Interviewer: What is the target, and where does the binder sit on it?

Designer: It is a bacterial polymer-forming cytoskeletal protein, possibly just one domain of it. The site is a set of strands and their adjoining loops, and the binder is a helical minibinder of 85 residues. All the structures here are predicted, and every change in binding is a computer's assessment of them, with nothing measured.

Interviewer: The target sequence is: MIDGTYKIQMDSPVGAKEGTAVLITSGEKLTGSLTAMGVQIDIENGKVTDNSFTFGGKLESFVGPVIFAVGGSVEGDTIQGIAHIANRDFVFTGTRE

The starting binder is: PNLDVDLDKGTMSKEEAIKVLKFMIENPAKDVKRYFKENEKKWKRLGRELAQDPEQDEILIILGLAGDDIDDKEALRDILERVEQ

Folding the sequences together gives this model.
């Protein structure tokens, strides 16, 4: 079951980042949001297959949007995967709250 | 605030990204936010140009992360330290 609120940690080029993911499934569609440092980003084009998922999003900043894509899976209360940001890969993990 | 970076050339070197980070660290967050708002068109144009250049991937990530941490001087210093390696 993918639905839930997760506390996420991701290594980045500049240290570990923490955030929250709210994942909501409806059939093969995934919706929800990501929150980090007080900024909330809506999940776009989310898809679910079994316990695996993909989705995209945009981080707005002074240089405009930084596009990212995420792929991962949920096993029990843990979530893990890879975020593709500007052609770079970052591993993330987390737990269901 | 004085930020000596050429926003019209369509690329940004690592040295120039370091200047941006130092500017963001050395000035109050409210002044930094005002600078980026006043220069919004040029920075957004540069961002679009960086996004189209595969050799600028790291620069775009650095600037995006810095923009996410504009109120967090410790985070900005961590970014700077990594970039200067």
């Amino acid at each position: 079951m993918i639905d839930g609120t997760y506390k996420i940690q991701m290594d980045s080029p500049v240290g570990a980042k923490e955030g929250t993911a709210v994942l909501i499934t409806s059939g093969e569609k995934l919706t929800g949001s990501l929150t980090a440092m007080g900024v909330q980003i809506d999940i776009e084009n989310g898809k679910v297959t079994d316990n695996s998922f993909t989705f995209g999003g945009k981080l707005e900043s002074f240089v405009g949007p930084v596009i990212f894509a995420v792929g991962g899976s949920v096993e029990g209360d843990t979530i893990q995967g890879i975020a593709h940001i500007a052609n770079r890969d970052f591993v993330f993990t987390g737990t269901r709250e | 605030p004085n930020l000596d970076v050429d926003l019209d050339k369509g690329t940004m070197s690592k040295e120039e990204a370091i200047k941006v980070l130092k500017f963001m660290i050395e000035n109050p967050a409210k002044d930094v936010k005002r600078y980026f708002k006043e220069n919004e068109k040029k920075w957004k144009r540069l961002g679009r140009e960086l996004a189209q250049d595969p050799e600028q991937d790291e620069i775009l990530i650095i600037l995006g992360l810095a923009g996410d941490d504009i109120d967090d001087k410790e985070a900005l210093r961590d970014i700077l330290e990594r970039v200067e390696q």

Each step makes one replacement in the best design so far, the reference. The first is W43→I, in binder helix 2, where tryptophan rests on the target's loop residues F62 and V63. Does the variant retain less predicted affinity than the reference?

Designer: Yes, it retains less. No reliable bound arrangement emerges, so the new contacts are unknown. Isoleucine may be too small to cover the loop as the ring does.

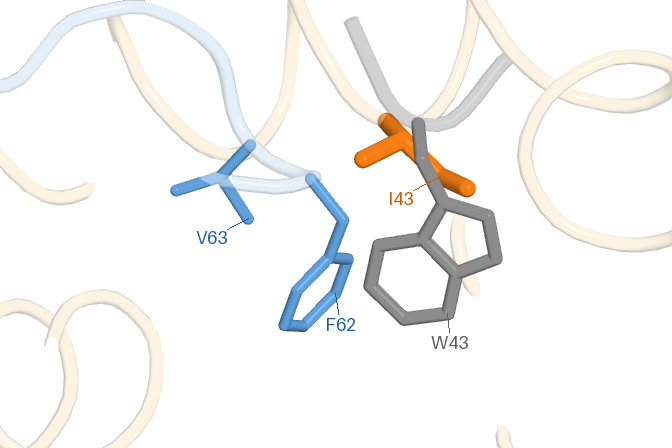
W43→I, with the old side chain in gray, the new one in orange, and target F62 and V63 in blue. Dashes in these pictures mark polar contacts in a single prediction; the text counts only contacts that most of the models share.

Interviewer: How does binding shift, if at all, when that same tryptophan on the loop is replaced through W43→F?

Designer: It hardly shifts in the prediction, so tryptophan stays. Phenylalanine keeps target F62 but loses V63, while binder M24 comes off F62 and binder L60 off V63. A smaller aromatic ring apparently suffices.

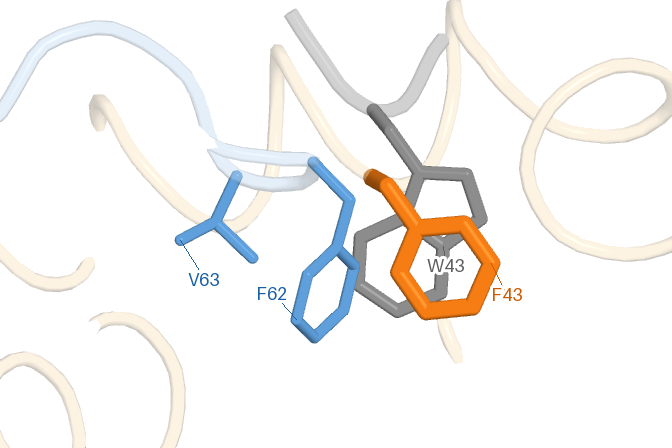
W43→F beside target F62 and V63.

Interviewer: Binder K44 hydrogen-bonds to the backbone of target S61 and lies against F62 and G64. Does K44→W strengthen or weaken the complex?

Designer: It is predicted to do neither. Tryptophan lies along target V63, G64 and P65, but the hydrogen bond goes, and binder L60 leaves target V66. The gains and losses may cancel.

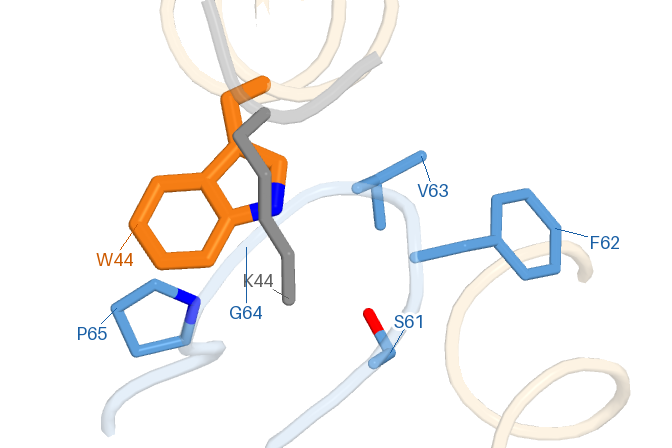
K44→W with the target loop from S61 to P65.

Interviewer: Binder F36, also in helix 2, leans on target F62. Is F36→S likely to hurt the interaction?

Designer: Yes, it is expected to hurt. The variant cannot be placed on the target with confidence. A small polar serine probably leaves bare a part of F62 that the phenyl ring covers.

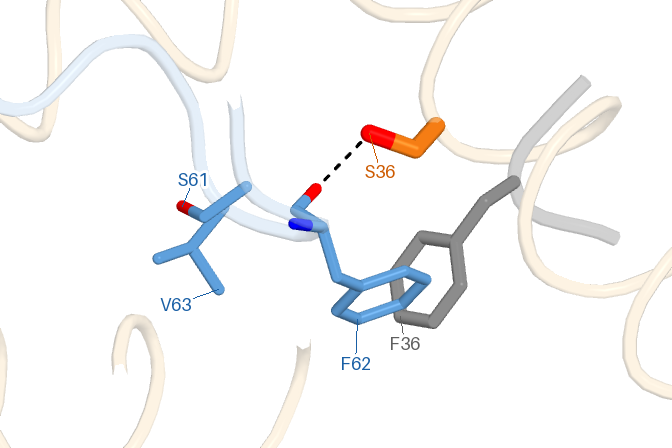
F36→S near target S61, F62 and V63.

Interviewer: In binder helix 3, E58 only grazes target R88. Assess whether E58→W is likely to gain or lose affinity.

Designer: Likely neither; predicted affinity holds. Tryptophan settles against R88, as aromatic rings often do with arginine, but binder K44 loses its hydrogen bond to target S61, perhaps offsetting that.

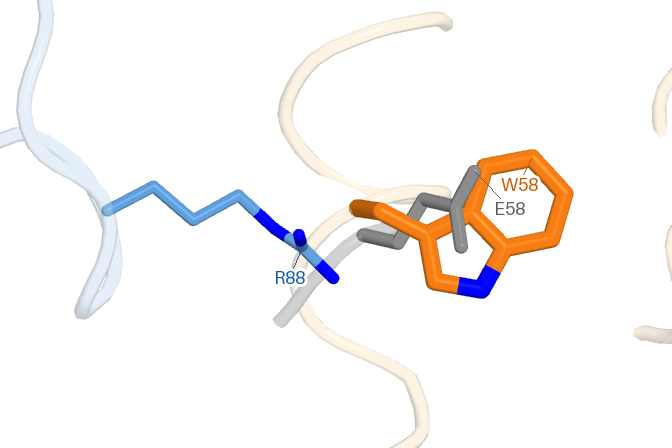
E58→W next to target R88.

Interviewer: Binder I61, in the same helix, nestles among target I85, A86, R88 and F90. Does I61→R show enhanced affinity over the reference?

Designer: No, computed affinity is diminished, and there is no trustworthy structure to inspect. Presumably a positive charge fits poorly on a largely hydrophobic patch that already has an arginine at its edge.

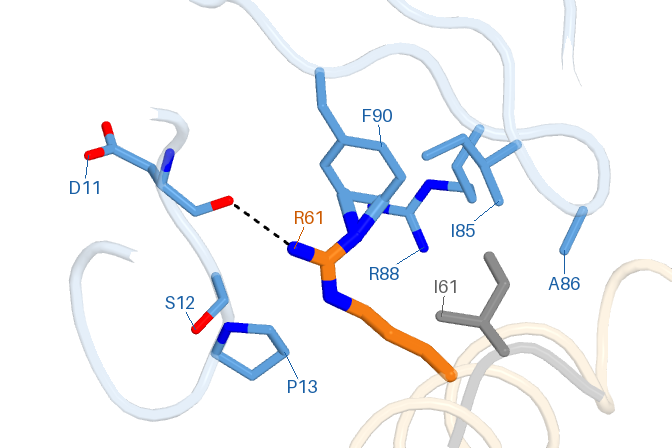
I61→R among target residues including P13, I85, A86, R88 and F90.

Interviewer: Back to binder K44, with its bond to target S61 and its contact with F62 and G64. Does K44→L retain less affinity than the reference?

Designer: No, it is predicted to hold more, and it becomes the reference. Leucine only brushes target F62, V63 and G64, but binder L63 gains a backbone hydrogen bond to target S61. Leucine may let helix 3 settle against the loop in a way that lysine and the bulkier tryptophan do not.

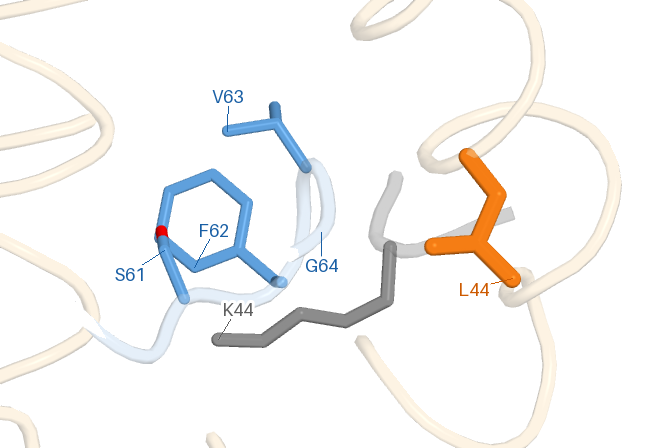
K44→L alongside target S61, F62, V63 and G64.

Interviewer: In binder helix 1, V20 makes glancing contact with target F62. Can you tell me how binding shifts with V20→A?

Designer: Modelled binding stays about level, and valine remains. Alanine has no consistent contact with the target, and the bond from binder L63 to target S61 disappears. The position seems peripheral, and that bond alone seems not to decide the result.

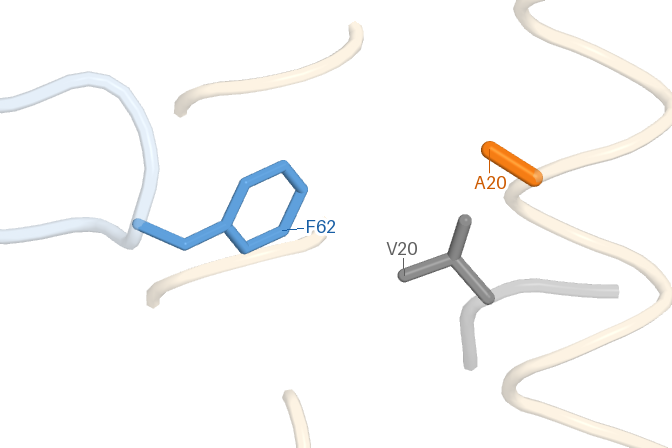
V20→A with target F62.

Interviewer: Binder W43 still covers target F62 and V63 in this reference. Does W43→V strengthen or weaken the complex?

Designer: It weakens the predicted complex. Valine reaches both residues, but binder L60 loses target V63, and binder L63 loses its bond to target S61. With isoleucine also worse and phenylalanine tolerated, the likely need is a broad aromatic face, which a branched aliphatic side chain cannot supply.

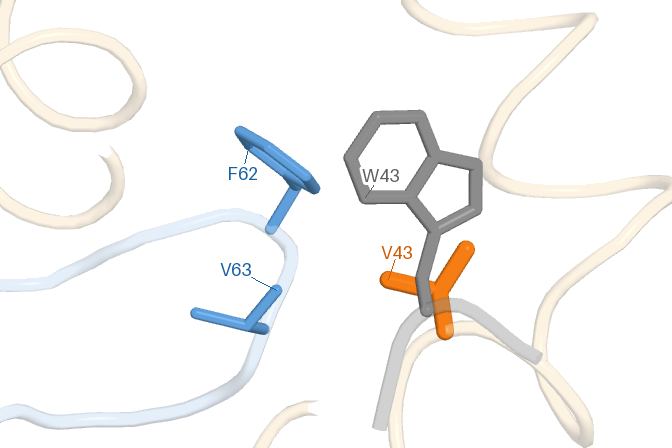
W43→V against target F62 and V63.

Interviewer: Besides that backbone bond, binder L63 in helix 3 presses on target F62 and V63. Could you say whether L63→R is likely to hurt the interaction?

Designer: Yes, the predicted loss is large. No dependable binding geometry is found. My inference is that arginine forces a charge into a hydrophobic junction, where shedding its water is costly.

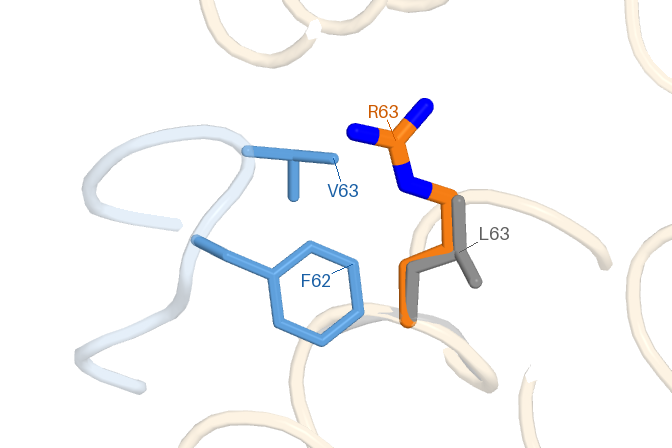
L63→R, laid onto the earlier design's pose, with target F62 and V63.

Interviewer: Further along helix 3, binder D68 touches target L59 and shares a backbone-to-backbone hydrogen bond with target E60. Is D68→T likely to gain or lose affinity?

Designer: Probably neither, as computed affinity holds, and the reference stands. Threonine meets target V39 as well as L59, but the E60 bond goes, as does the one from binder L63 to target S61. Extra nonpolar contact may just balance those losses.

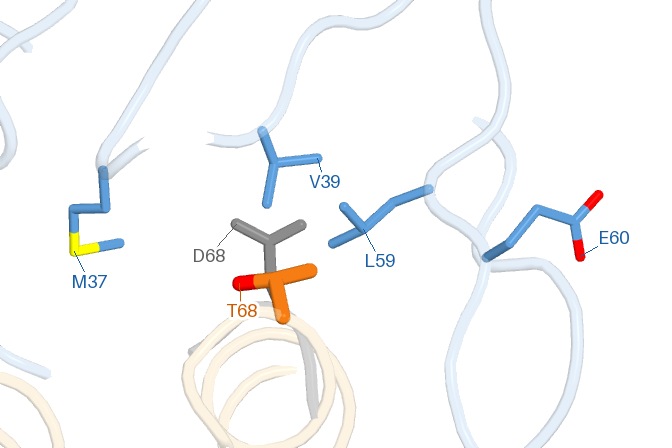
D68→T, with the old binder laid onto the new pose, near target M37, V39, L59 and E60.

Interviewer: In binder helix 4, D78 skims target M37 and G38. Does D78→N show enhanced affinity?

Designer: No, it is comparable in the prediction, so aspartate stays. Asparagine sits more fully against M37. Its shape is close to aspartate's, which suggests that the negative charge matters little here.

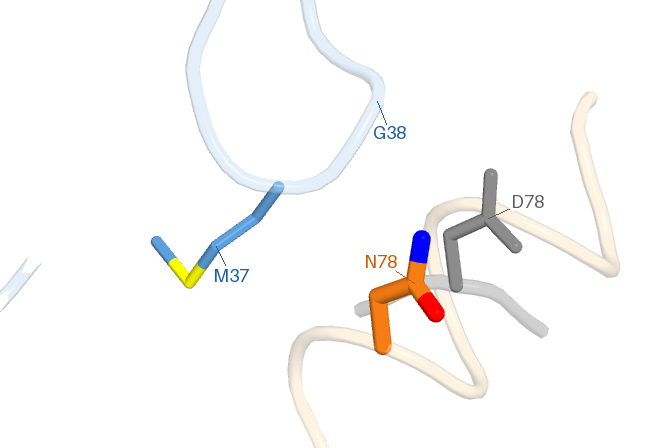
D78→N beside target M37 and G38.

Interviewer: Binder D57, early in helix 3, lies against target R88 and forms a salt bridge with it. Does D57→I retain less affinity than the reference?

Designer: No, it is predicted to hold far more, and it joins L44 in the new reference. Isoleucine contacts both R88 and F90 on the target, and binder L65 now meets target I41. An exposed salt bridge often contributes little because water competes for both charges, so covering the hydrophobic surface by F90 is plausibly worth more.

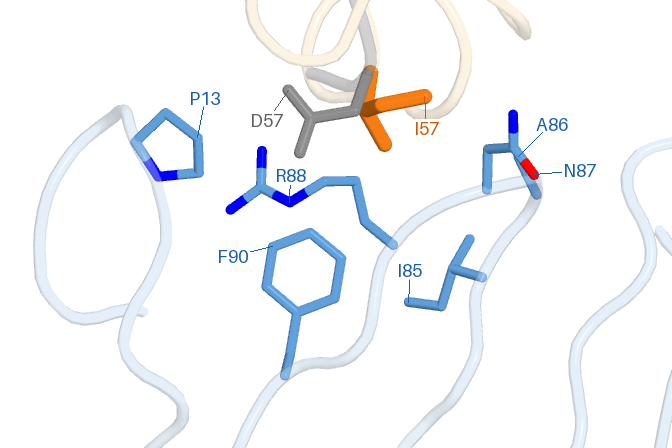
D57→I with target P13, I85, A86, N87, R88 and F90.

Interviewer: Here binder D68 touches target L59 and hydrogen-bonds to the backbone of target E60. Which way, if any, does binding shift with D68→K?

Designer: Predicted binding shifts upward, and the replacement is carried forward. Lysine stretches across target V39, I41 and L59 and hydrogen-bonds to the backbone of Q40. Elsewhere, binder I57 adds target I85 and N87, and binder E58 bonds to target S12. Lysine's long carbon chain probably covers the strands while its tip finds a polar partner, a reach that threonine lacks.

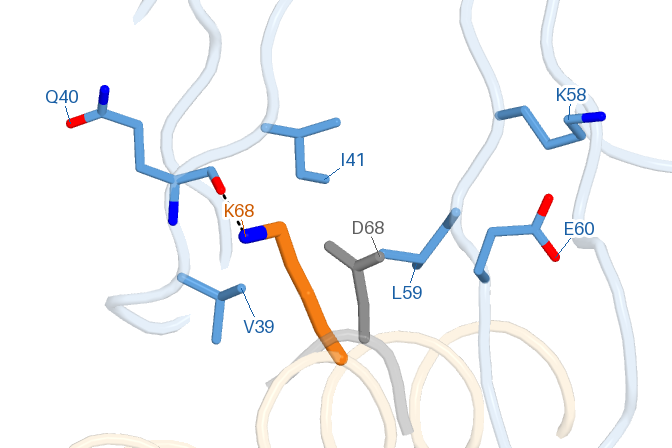
D68→K among target V39, Q40, I41, K58, L59 and E60.

Interviewer: Binder D78 still has only slight contact with target M37 and G38. Does D78→T strengthen or weaken the complex?

Designer: It weakens the modelled complex. Threonine skims the same residues, so the contacts do not explain it. Since asparagine is tolerated in an earlier reference, threonine's branching within a helix is a more plausible cause than the lost charge.

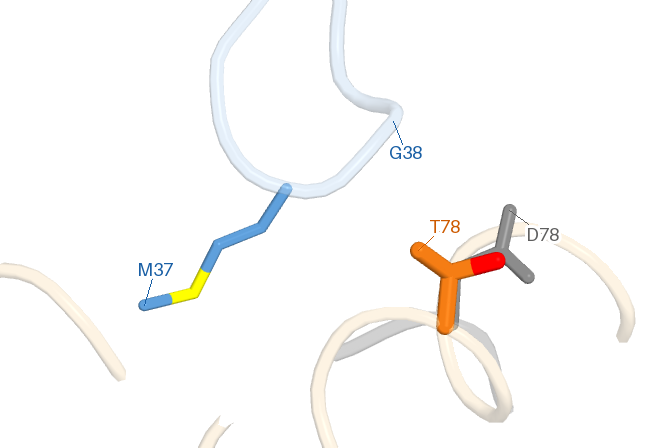
D78→T near target M37 and G38.

Interviewer: Binder G47, in helix 2, is just within reach of target V63. Is G47→Y likely to hurt the interaction?

Designer: Yes, it is expected to hurt badly. The binder has no convincing placement afterward. Glycine probably leaves room for the target loop, and a tyrosine ring would crowd it.

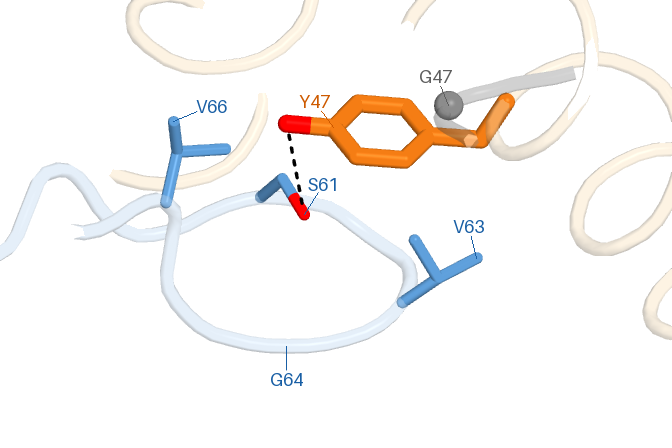
G47→Y with target S61, V63, G64 and V66.

Interviewer: Which design comes out best overall?

Designer: The one carrying K44→L, D57→I and D68→K. It is predicted to bind far better than the start, and its interface is modelled with confidence.

Its sequence is: PNLDVDLDKGTMSKEEAIKVLKFMIENPAKDVKRYFKENEKKWLRLGRELAQDPEQIEILIILGLAGKDIDDKEALRDILERVEQ

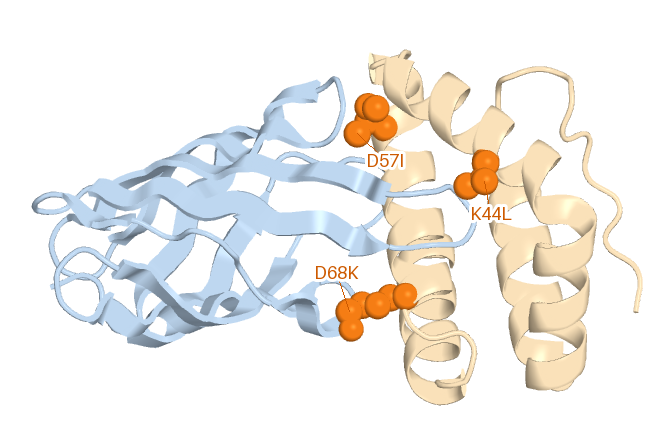
The whole final complex, with the target in pale blue, the binder in pale orange, and the side chains that differ from the start as orange spheres.

Interviewer: What does this target want from a binder?

Designer: The predictions favor hydrophobic cover over three areas. The first is the target loop bearing F62 and V63, held by binder M24, F36, W43, L60 and L63. It favors an aromatic ring at binder position 43, phenylalanine at 36 and leucine at 63, with leucine at 44 and glycine at 47 alongside.

The second is the patch around target I85, R88 and F90, which favors isoleucine at binder positions 57 and 61, even at the price of a salt bridge. Binder E58 pairs with R88 in the final design.

The third is the strand surface of target V39, I41 and L59. It takes binder L65 and favors a long side chain with a polar tip, such as lysine, at 68.

The predictions argue against arginine at binder positions 61 or 63, serine at 36, isoleucine or valine at 43, a large ring at 47, and threonine at 78. Bulk alone brings no expected gain either, as tryptophan at 44 or 58 makes new contacts yet leaves computed binding about where it is.